# Fitting a nanobody to a cytoskeletal protein from Nitrososphaerota

A carboxylate is comfortable in water, and a binder that covers one has to replace the hydrogen bonds it takes away. That is the problem posed by this target, a polymer-forming cytoskeletal protein from Nitrososphaerota, whose strands display acidic side chains beside aromatic rings.

Target: MKIVDGKRMGSVTVFEDTIMLAEVVGDVILNSGHLELKGKVLGNLFVRKGTCRMLGIIRGNLENEKGDVEVFGTVHGKVITKSGYTYVNPGSKVGSIEHAVPVKREEKEKEAVST

Starting nanobody: EVQLVESGGGVVQPGGSLRLSCAASGFTLSNYFMYWYRQAAGIERELIASIFRGGNIYYVDSVKGRFTISRDNSENTMYLQMNSLRAEDTGLYYCAKRPRRVTNTYPSPNEGLLVWGQGTLVTVSS

Folding the sequences together gives this model.
Amino acid sequence: MKIVDGKRMGSVTVFEDTIMLAEVVGDVILNSGHLELKGKVLGNLFVRKGTCRMLGIIRGNLENEKGDVEVFGTVHGKVITKSGYTYVNPGSKVGSIEHAVPVKREEKEKEAVST
Amino acid sequence: EVQLVESGGGVVQPGGSLRLSCAASGFTLSNYFMYWYRQAAGIERELIASIFRGGNIYYVDSVKGRFTISRDNSENTMYLQMNSLRAEDTGLYYCAKRPRRVTNTYPSPNEGLLVWGQGTLVTVSS
């Protein structure tokens, strides 16, 4: 498990299991592994593949292309899901939630998220 | 009705193995983020492994390489294969699911809102 802390100027790309405590002045890109994001991202979070527990703050958007993402913290912008799966905890603060591809509905389970 | 029923706990010697099962009913297990947690006496529940809807798997460092999470979608069951067991692995083991139904409570930042089984006891002692 890699630990990234301090202040990072510029975007950061993640390829392995990482705990990110840093303030990133830029974007974070998750290409593989598990990201425990506890710090602050002043740009966007892009999840291409892998897993993410988003516990910190993203000032921009969270875009989930093909990952498994859990959102517990704050996303000031949009939470956008393309091909992956995103769980947004009811206690999370997010600007808006979007799906680029409609959610499949063949299962007979009914679920709701309340504020 | 959503239910999670853990089984397979027991007493084993250090270095031994156990396989835990989490039988799910009322939902299709592969459509949800699923978890194994454990709780030792006097300690809060801790996440040990996750299997996500997309098929990704995560282990905490303390069990990585010793424990294997899996699921069998035809049986609607999740498993935890535990090898090279140690005394510190003793505890009550829970499976858990992300719900969509929400109460008016705020879950902790690290745990979130989860639906729990009743647990199965694992004791590692000589």

Structures and binding changes alike are computed, not measured in the lab. Numbering runs sequentially along each chain, and CDR1 to CDR3 are the nanobody's binding loops. Each trial mutates the baseline, the best design so far, and its mutations are kept only if it ranks higher.

## Trial 1: p.Asn110Pro

I'd call p.Asn110Pro a predicted loser for binding. Asn110 in CDR3 has no steady partner, and proline only grazes target Phe72. Meanwhile the binder shifts, separating its Phe33 from target Asp68 and its Asn56 from target Gly50, probably a poor trade.

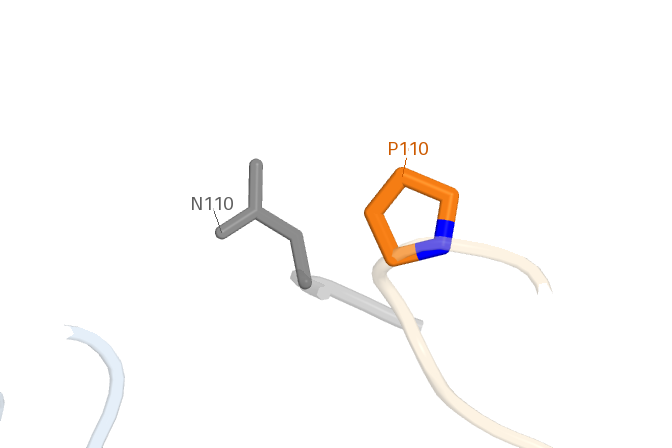
Close-up of p.Asn110Pro, old binder overlaid on the new pose, with the old side chain gray, the new orange and no target residue (blue elsewhere) near enough to draw. Here and below, any dashes link polar atoms that lie close in one sampled model; the discussion ignores those that don't recur across predictions.

## Trial 2: p.Tyr35Lys + p.Asn56Lys

Predicted binding after p.Tyr35Lys + p.Asn56Lys: sharply reduced. In the baseline, CDR1's Tyr35 hydrogen-bonds to target Glu70, and CDR2's Asn56 to target Asp68 and the Gly50 backbone. The variant cannot be placed reliably, and this trial singles out neither lysine.

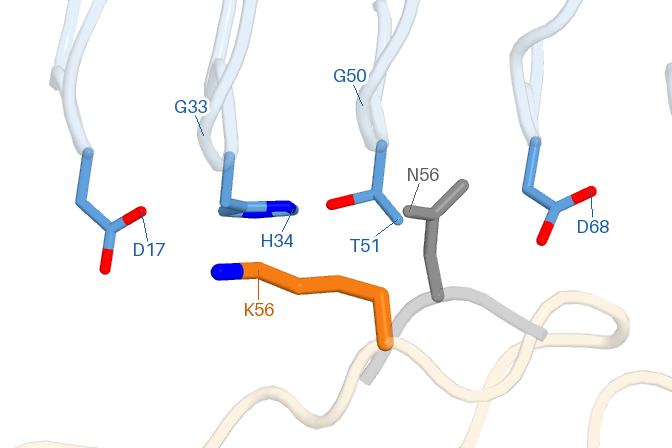
The p.Asn56Lys site with target Gly50, Thr51 and Asp68.

## Trial 3: p.Phe52Tyr + p.Val102Ala

Introduced together, p.Phe52Tyr + p.Val102Ala improve predicted binding, and both join the baseline. CDR2's ring at 52 still rests against target Thr51, Asp68 and Glu70, and its new hydroxyl hydrogen-bonds to that glutamate. In a shifted pose, CDR3's Ala102 meets target Pro90, whereas valine has no steady contact. Either mutation could be responsible.

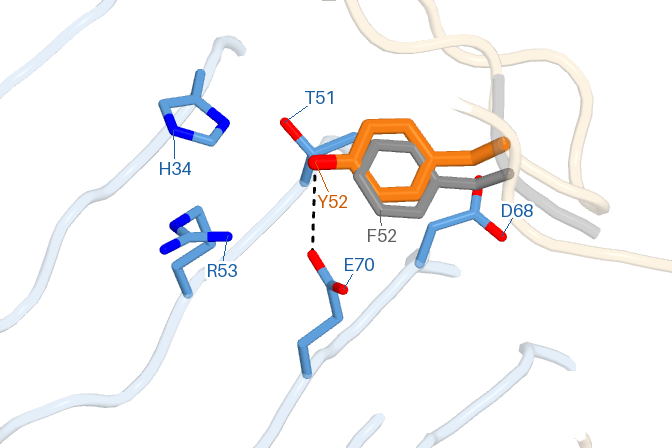
The p.Phe52Tyr site with target Thr51, Asp68 and Glu70.

## Trial 4: p.Tyr35Lys

Modelled binding, given p.Tyr35Lys, stays about level, so tyrosine remains. Lysine replaces the hydrogen bond to target Glu70 with a salt bridge but sits near the target's positive Arg53, effects that may cancel. This casts suspicion on binder Lys56 in trial 2, although the baseline has since changed.

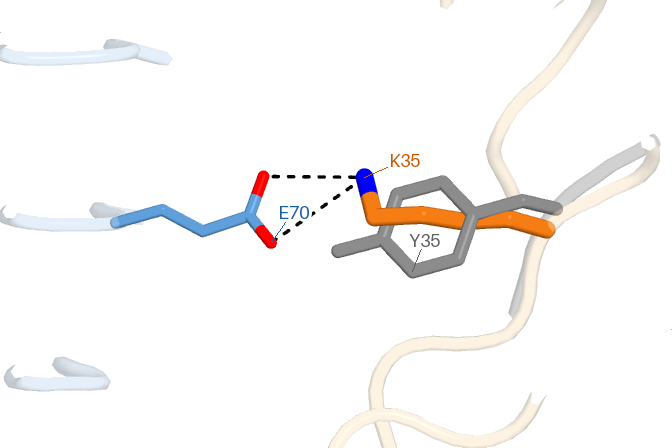
The p.Tyr35Lys site with target Glu70.

## Trial 5: p.Asn104Thr + p.Asn110Pro

I'd call p.Asn104Thr + p.Asn110Pro a predicted winner, and both CDR3 mutations carry forward. Position 104 loosens its contact with target Val113, while 110 goes from brushing target Arg53 and Leu55 to brushing Phe72 and Asn89. Such faint contacts do not explain the gain. Given trial 1, proline's effect may depend on its surroundings.

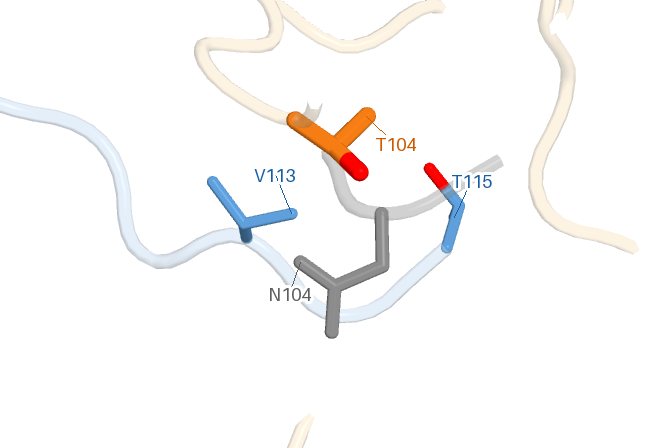
The p.Asn104Thr site with target Val113 and Thr115.

## Trial 6: p.Ser108Leu

Predicted binding after p.Ser108Leu: improved, making this the baseline. Serine in CDR3 only skims the target's Asn89–Gly91 loop. Leucine settles against target Pro90, and its backbone hydrogen-bonds to Asn89 and the Pro90 backbone. Binder Thr104 also reaches that proline, so the hydrophobic side chain may help seat the whole loop.

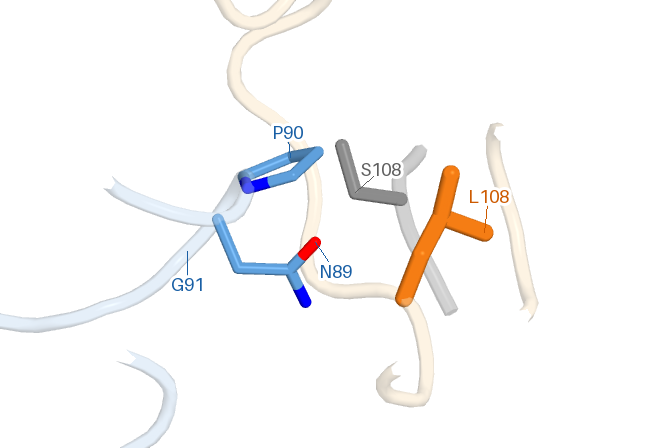
The p.Ser108Leu site with target Asn89, Pro90 and Gly91.

## Trial 7: p.Arg100His + p.Pro107Met

Introduced into CDR3, p.Arg100His + p.Pro107Met severely impair predicted binding. Position 100 trades light contacts with target Tyr87, Glu111 and Val113 for packing against Glu106 and Glu109, while 107 loosens its hold on target Gly91. Hydrogen bonds from binder Tyr52 to target Glu70 and binder Leu108 to target Asn89 disappear, plausibly outweighing the new packing.

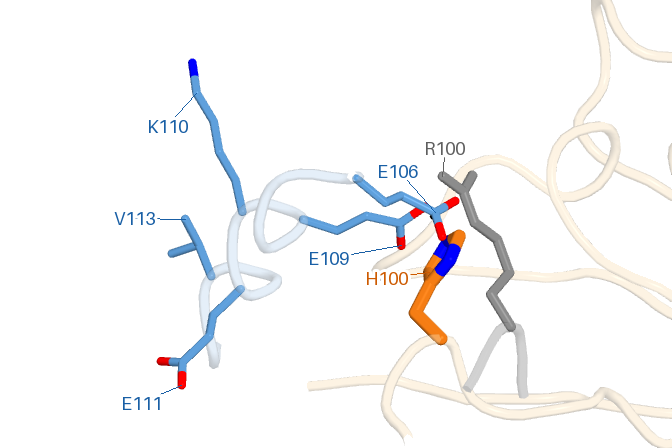
The p.Arg100His site with target Glu106, Glu109 and Glu111.

## Trial 8: p.Arg98Gly

Computed binding, given p.Arg98Gly, drops steeply. CDR3's Arg98 forms a salt bridge with target Glu70 and lies against Phe72 and Tyr87, serving acid and aromatics at once. Glycine has no side chain for either job, and no dependable pose emerges.

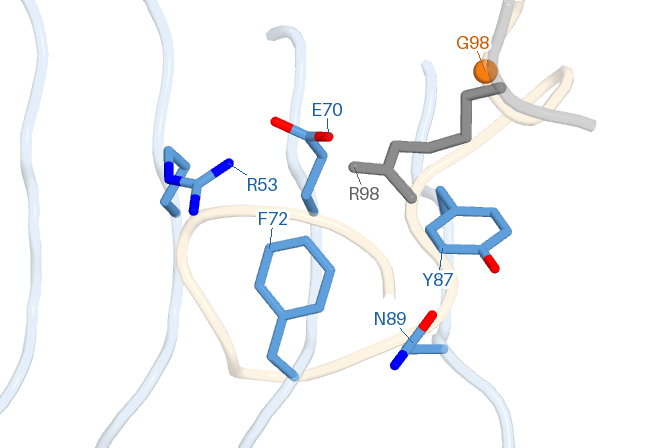
The p.Arg98Gly variant overlaid on the earlier pose, with target Glu70, Phe72 and Tyr87.

## Trial 9: p.Phe33Tyr + p.Arg98Asn

I'd call p.Phe33Tyr + p.Arg98Asn a heavy loser for predicted binding. CDR1's Phe33 spans target Asp68, Glu70, Tyr85 and Tyr87. An added hydroxyl might crowd that patch, but binder position 98 loses its charge too, and the pose is too uncertain to divide the blame.

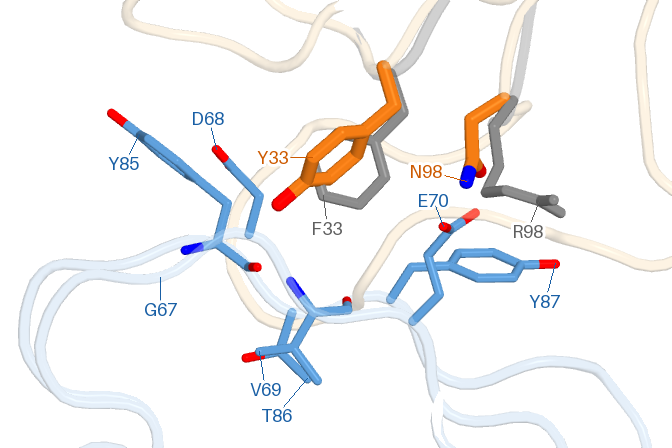
The p.Phe33Tyr + p.Arg98Asn variant overlaid on the earlier pose, with target Asp68, Glu70, Tyr85 and Tyr87.

## Trial 10: p.Pro110Asn

Predicted binding after p.Pro110Asn: greatly reduced. Binder Pro110 by now rests against target Phe72, while asparagine finds no lasting partner. Binder Thr104 leaves target Pro90, and binder Leu108 loses its hydrogen bond to target Asn89. Proline's rigidity seems to support this version of CDR3, although it does not suit the starting design.

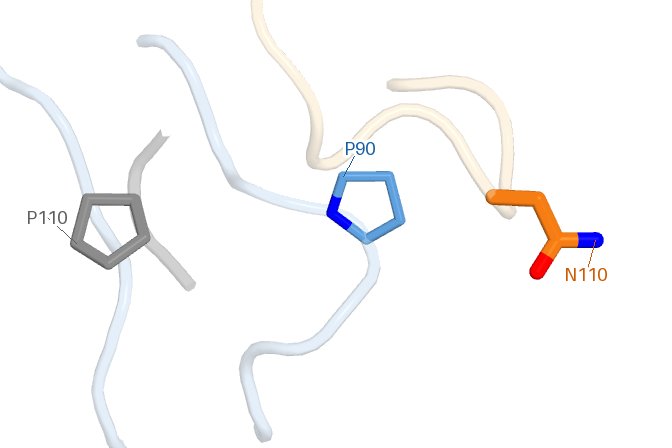
The p.Pro110Asn site with target Pro90, old binder overlaid on the new pose.

## Trial 11: p.Gly54Lys + p.Leu113Trp

In this binder, p.Gly54Lys + p.Leu113Trp badly impair modelled binding, leaving no trustworthy pose. In the baseline, CDR2's Gly54 hydrogen-bonds through its backbone to target Asp68, and CDR3's Leu113 leans on target Pro90. Extra bulk at either position could spoil the fit.

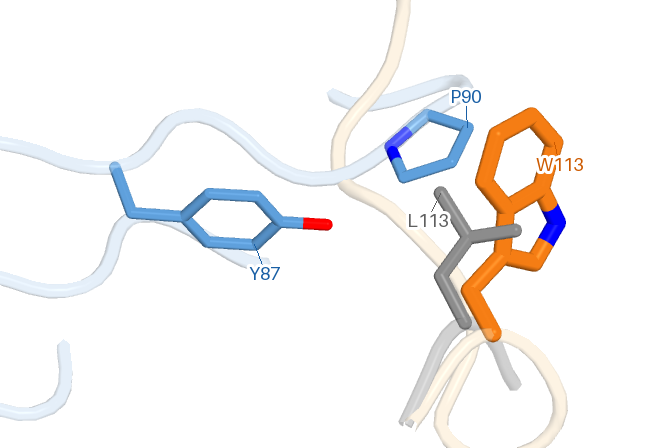
The p.Leu113Trp site overlaid on the earlier pose, with target Tyr87 and Pro90.

## Trial 12: p.Arg98Asn

Predicted binding, given p.Arg98Asn alone, plunges, and the binder's placement becomes uncertain. Short, neutral asparagine cannot reproduce the salt bridge to target Glu70. This mutation suffices for a loss like that in trial 9, leaving the effect of p.Phe33Tyr unknown.

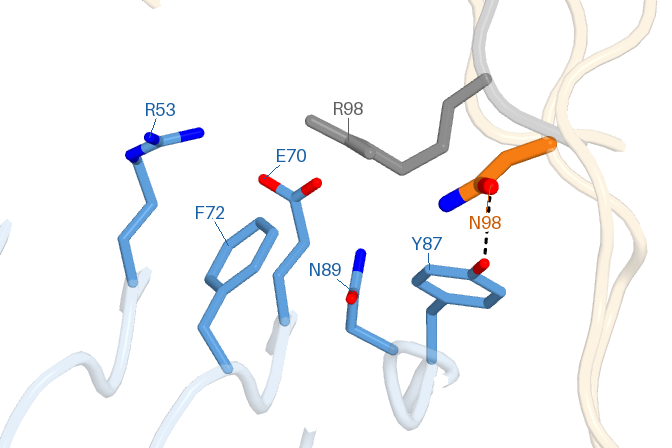
The p.Arg98Asn site with target Glu70, Phe72 and Tyr87.

## Trial 13: p.Arg53Asp

I'd call p.Arg53Asp a predicted loser by a wide margin. The binder's own Arg53, in CDR2, lies against target Tyr85. Aspartate yields no convincing pose, perhaps because it gives up that packing and brings negative charge near target Asp68.

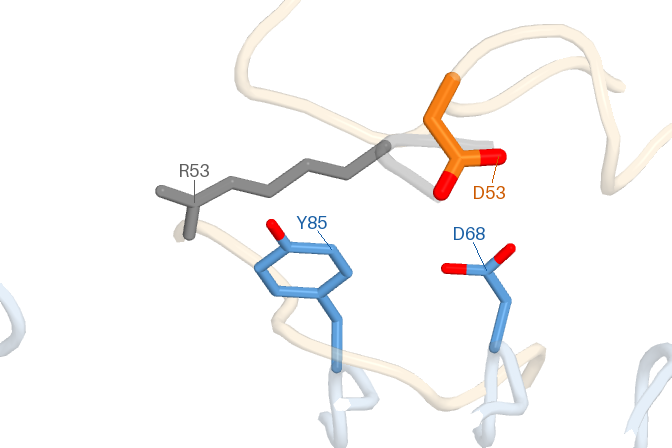
The p.Arg53Asp variant overlaid on the earlier pose, with target Asp68 and Tyr85.

## Trial 14: p.Arg53Lys

Computed binding after p.Arg53Lys: sharply reduced, again without a reliable pose. Lysine is positive too, so charge alone appears insufficient. Arginine's flat guanidinium group may fit target Tyr85 in a way that neither replacement can.

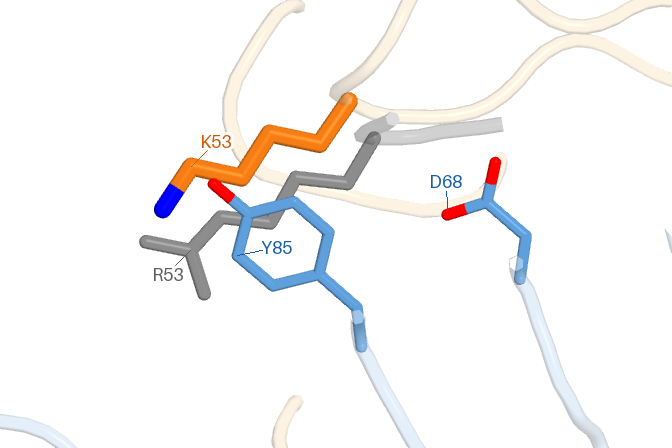
The p.Arg53Lys variant overlaid on the earlier pose, with target Asp68 and Tyr85.

## Trial 15: p.Tyr106His + p.Leu113Tyr

Introduced into CDR3, p.Tyr106His + p.Leu113Tyr impair predicted binding. Position 106 loses its light touch on target Pro90 and Gly91, while 113 keeps target Pro90 and adds Asn89. Binder Tyr32 gains a hydrogen bond to target Glu109. The likely cost lies elsewhere, as binder Thr104 leaves target Pro90 and binder Leu108 loses its bond to target Asn89.

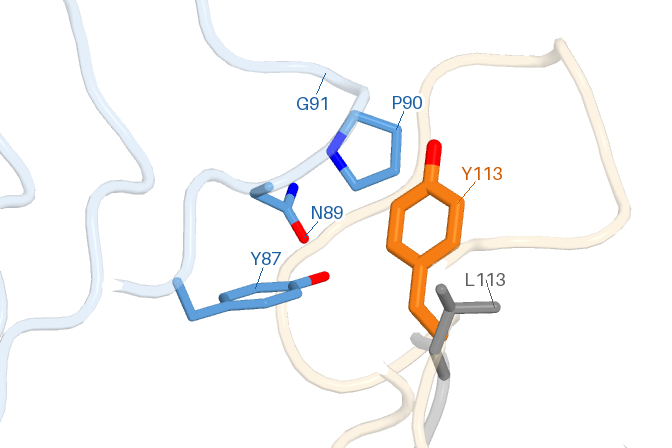
The p.Leu113Tyr site with target Tyr87, Asn89 and Pro90.

## Trial 16: p.Pro99Leu + p.Ala102Phe

Modelled binding, given p.Pro99Leu + p.Ala102Phe, drops steeply. Leucine at binder position 99, like proline, makes only glancing contacts, while 102 moves from target Pro90 to Val103. New hydrogen bonds form elsewhere, but binder Thr104, Leu108 and Pro110 lose contacts with target Pro90, Asn89 and Phe72, respectively. Either mutation may be reshaping CDR3.

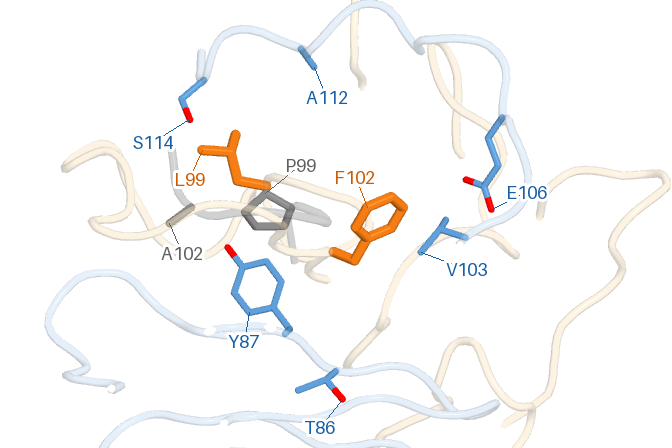
The p.Pro99Leu + p.Ala102Phe sites with target Tyr87, Val103 and Ala112, old binder overlaid on the new pose.

## Trial 17: p.Arg98Lys

I'd call p.Arg98Lys a big loser for predicted binding. Lysine keeps the salt bridge to target Glu70 and the contact with Tyr87, and adds a hydrogen bond to Asn89, but misses Phe72. Binder Thr104 and Leu108 again lose contacts with the target loop. Alongside glycine and asparagine, this suggests that arginine's shape matters here as well as its charge.

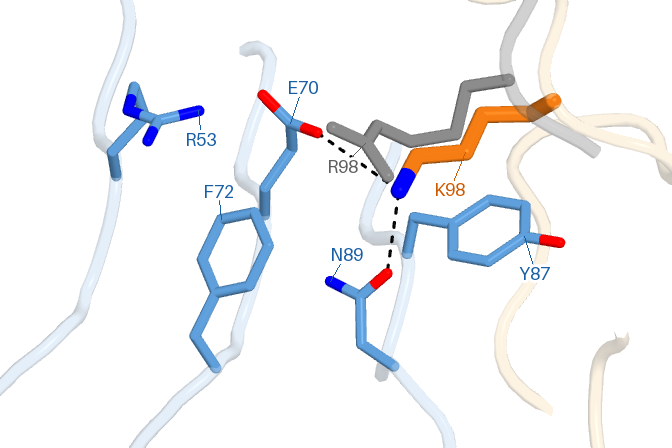
The p.Arg98Lys site with target Glu70, Phe72, Tyr87 and Asn89.

## What the predictions favor

The best design is that of trial 6, carrying p.Phe52Tyr + p.Val102Ala + p.Asn104Thr + p.Ser108Leu + p.Asn110Pro. Its predicted binding ranks far above the start's, with a confidently modelled interface.

Final nanobody: EVQLVESGGGVVQPGGSLRLSCAASGFTLSNYFMYWYRQAAGIERELIASIYRGGNIYYVDSVKGRFTISRDNSENTMYLQMNSLRAEDTGLYYCAKRPRRATTTYPLPPEGLLVWGQGTLVTVSS

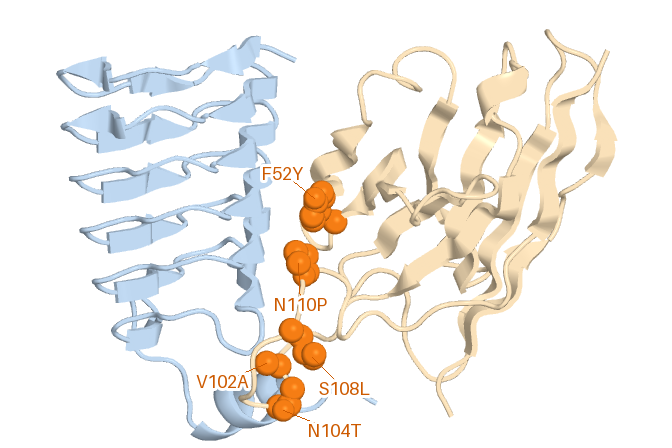
The final complex, with the target pale blue, the binder pale orange and side chains that differ from the start as orange spheres.

Over the target's strands, the predictions favor side chains that combine flat surfaces with hydrogen-bond donors. Binder Tyr35, Tyr52 and Arg98 engage target Glu70, although lysine is tolerated at 35. Binder Gly54 and Asn56 serve target Asp68, while binder Phe33 and Arg53 cover target Tyr85. The evidence is firmest for the binder's arginines at 53 and 98, where even lysine fares much worse.

At the target's loops, the predictions favor modest hydrophobic side chains and backbone hydrogen bonds. Binder Ala102, Thr104, Leu108 and Leu113 gather around target Pro90, and binder Pro110 meets target Phe72. Of these binder positions, only 108 and 110 are tested alone.

The predictions argue against replacing either of those arginines and, less directly, against lysine at binder position 56 or extra bulk at 54, 102 and 113. They also warn against buying new contacts at the expense of the hydrogen bond from binder Leu108 to target Asn89, since every variant seen to lose it ranks lower.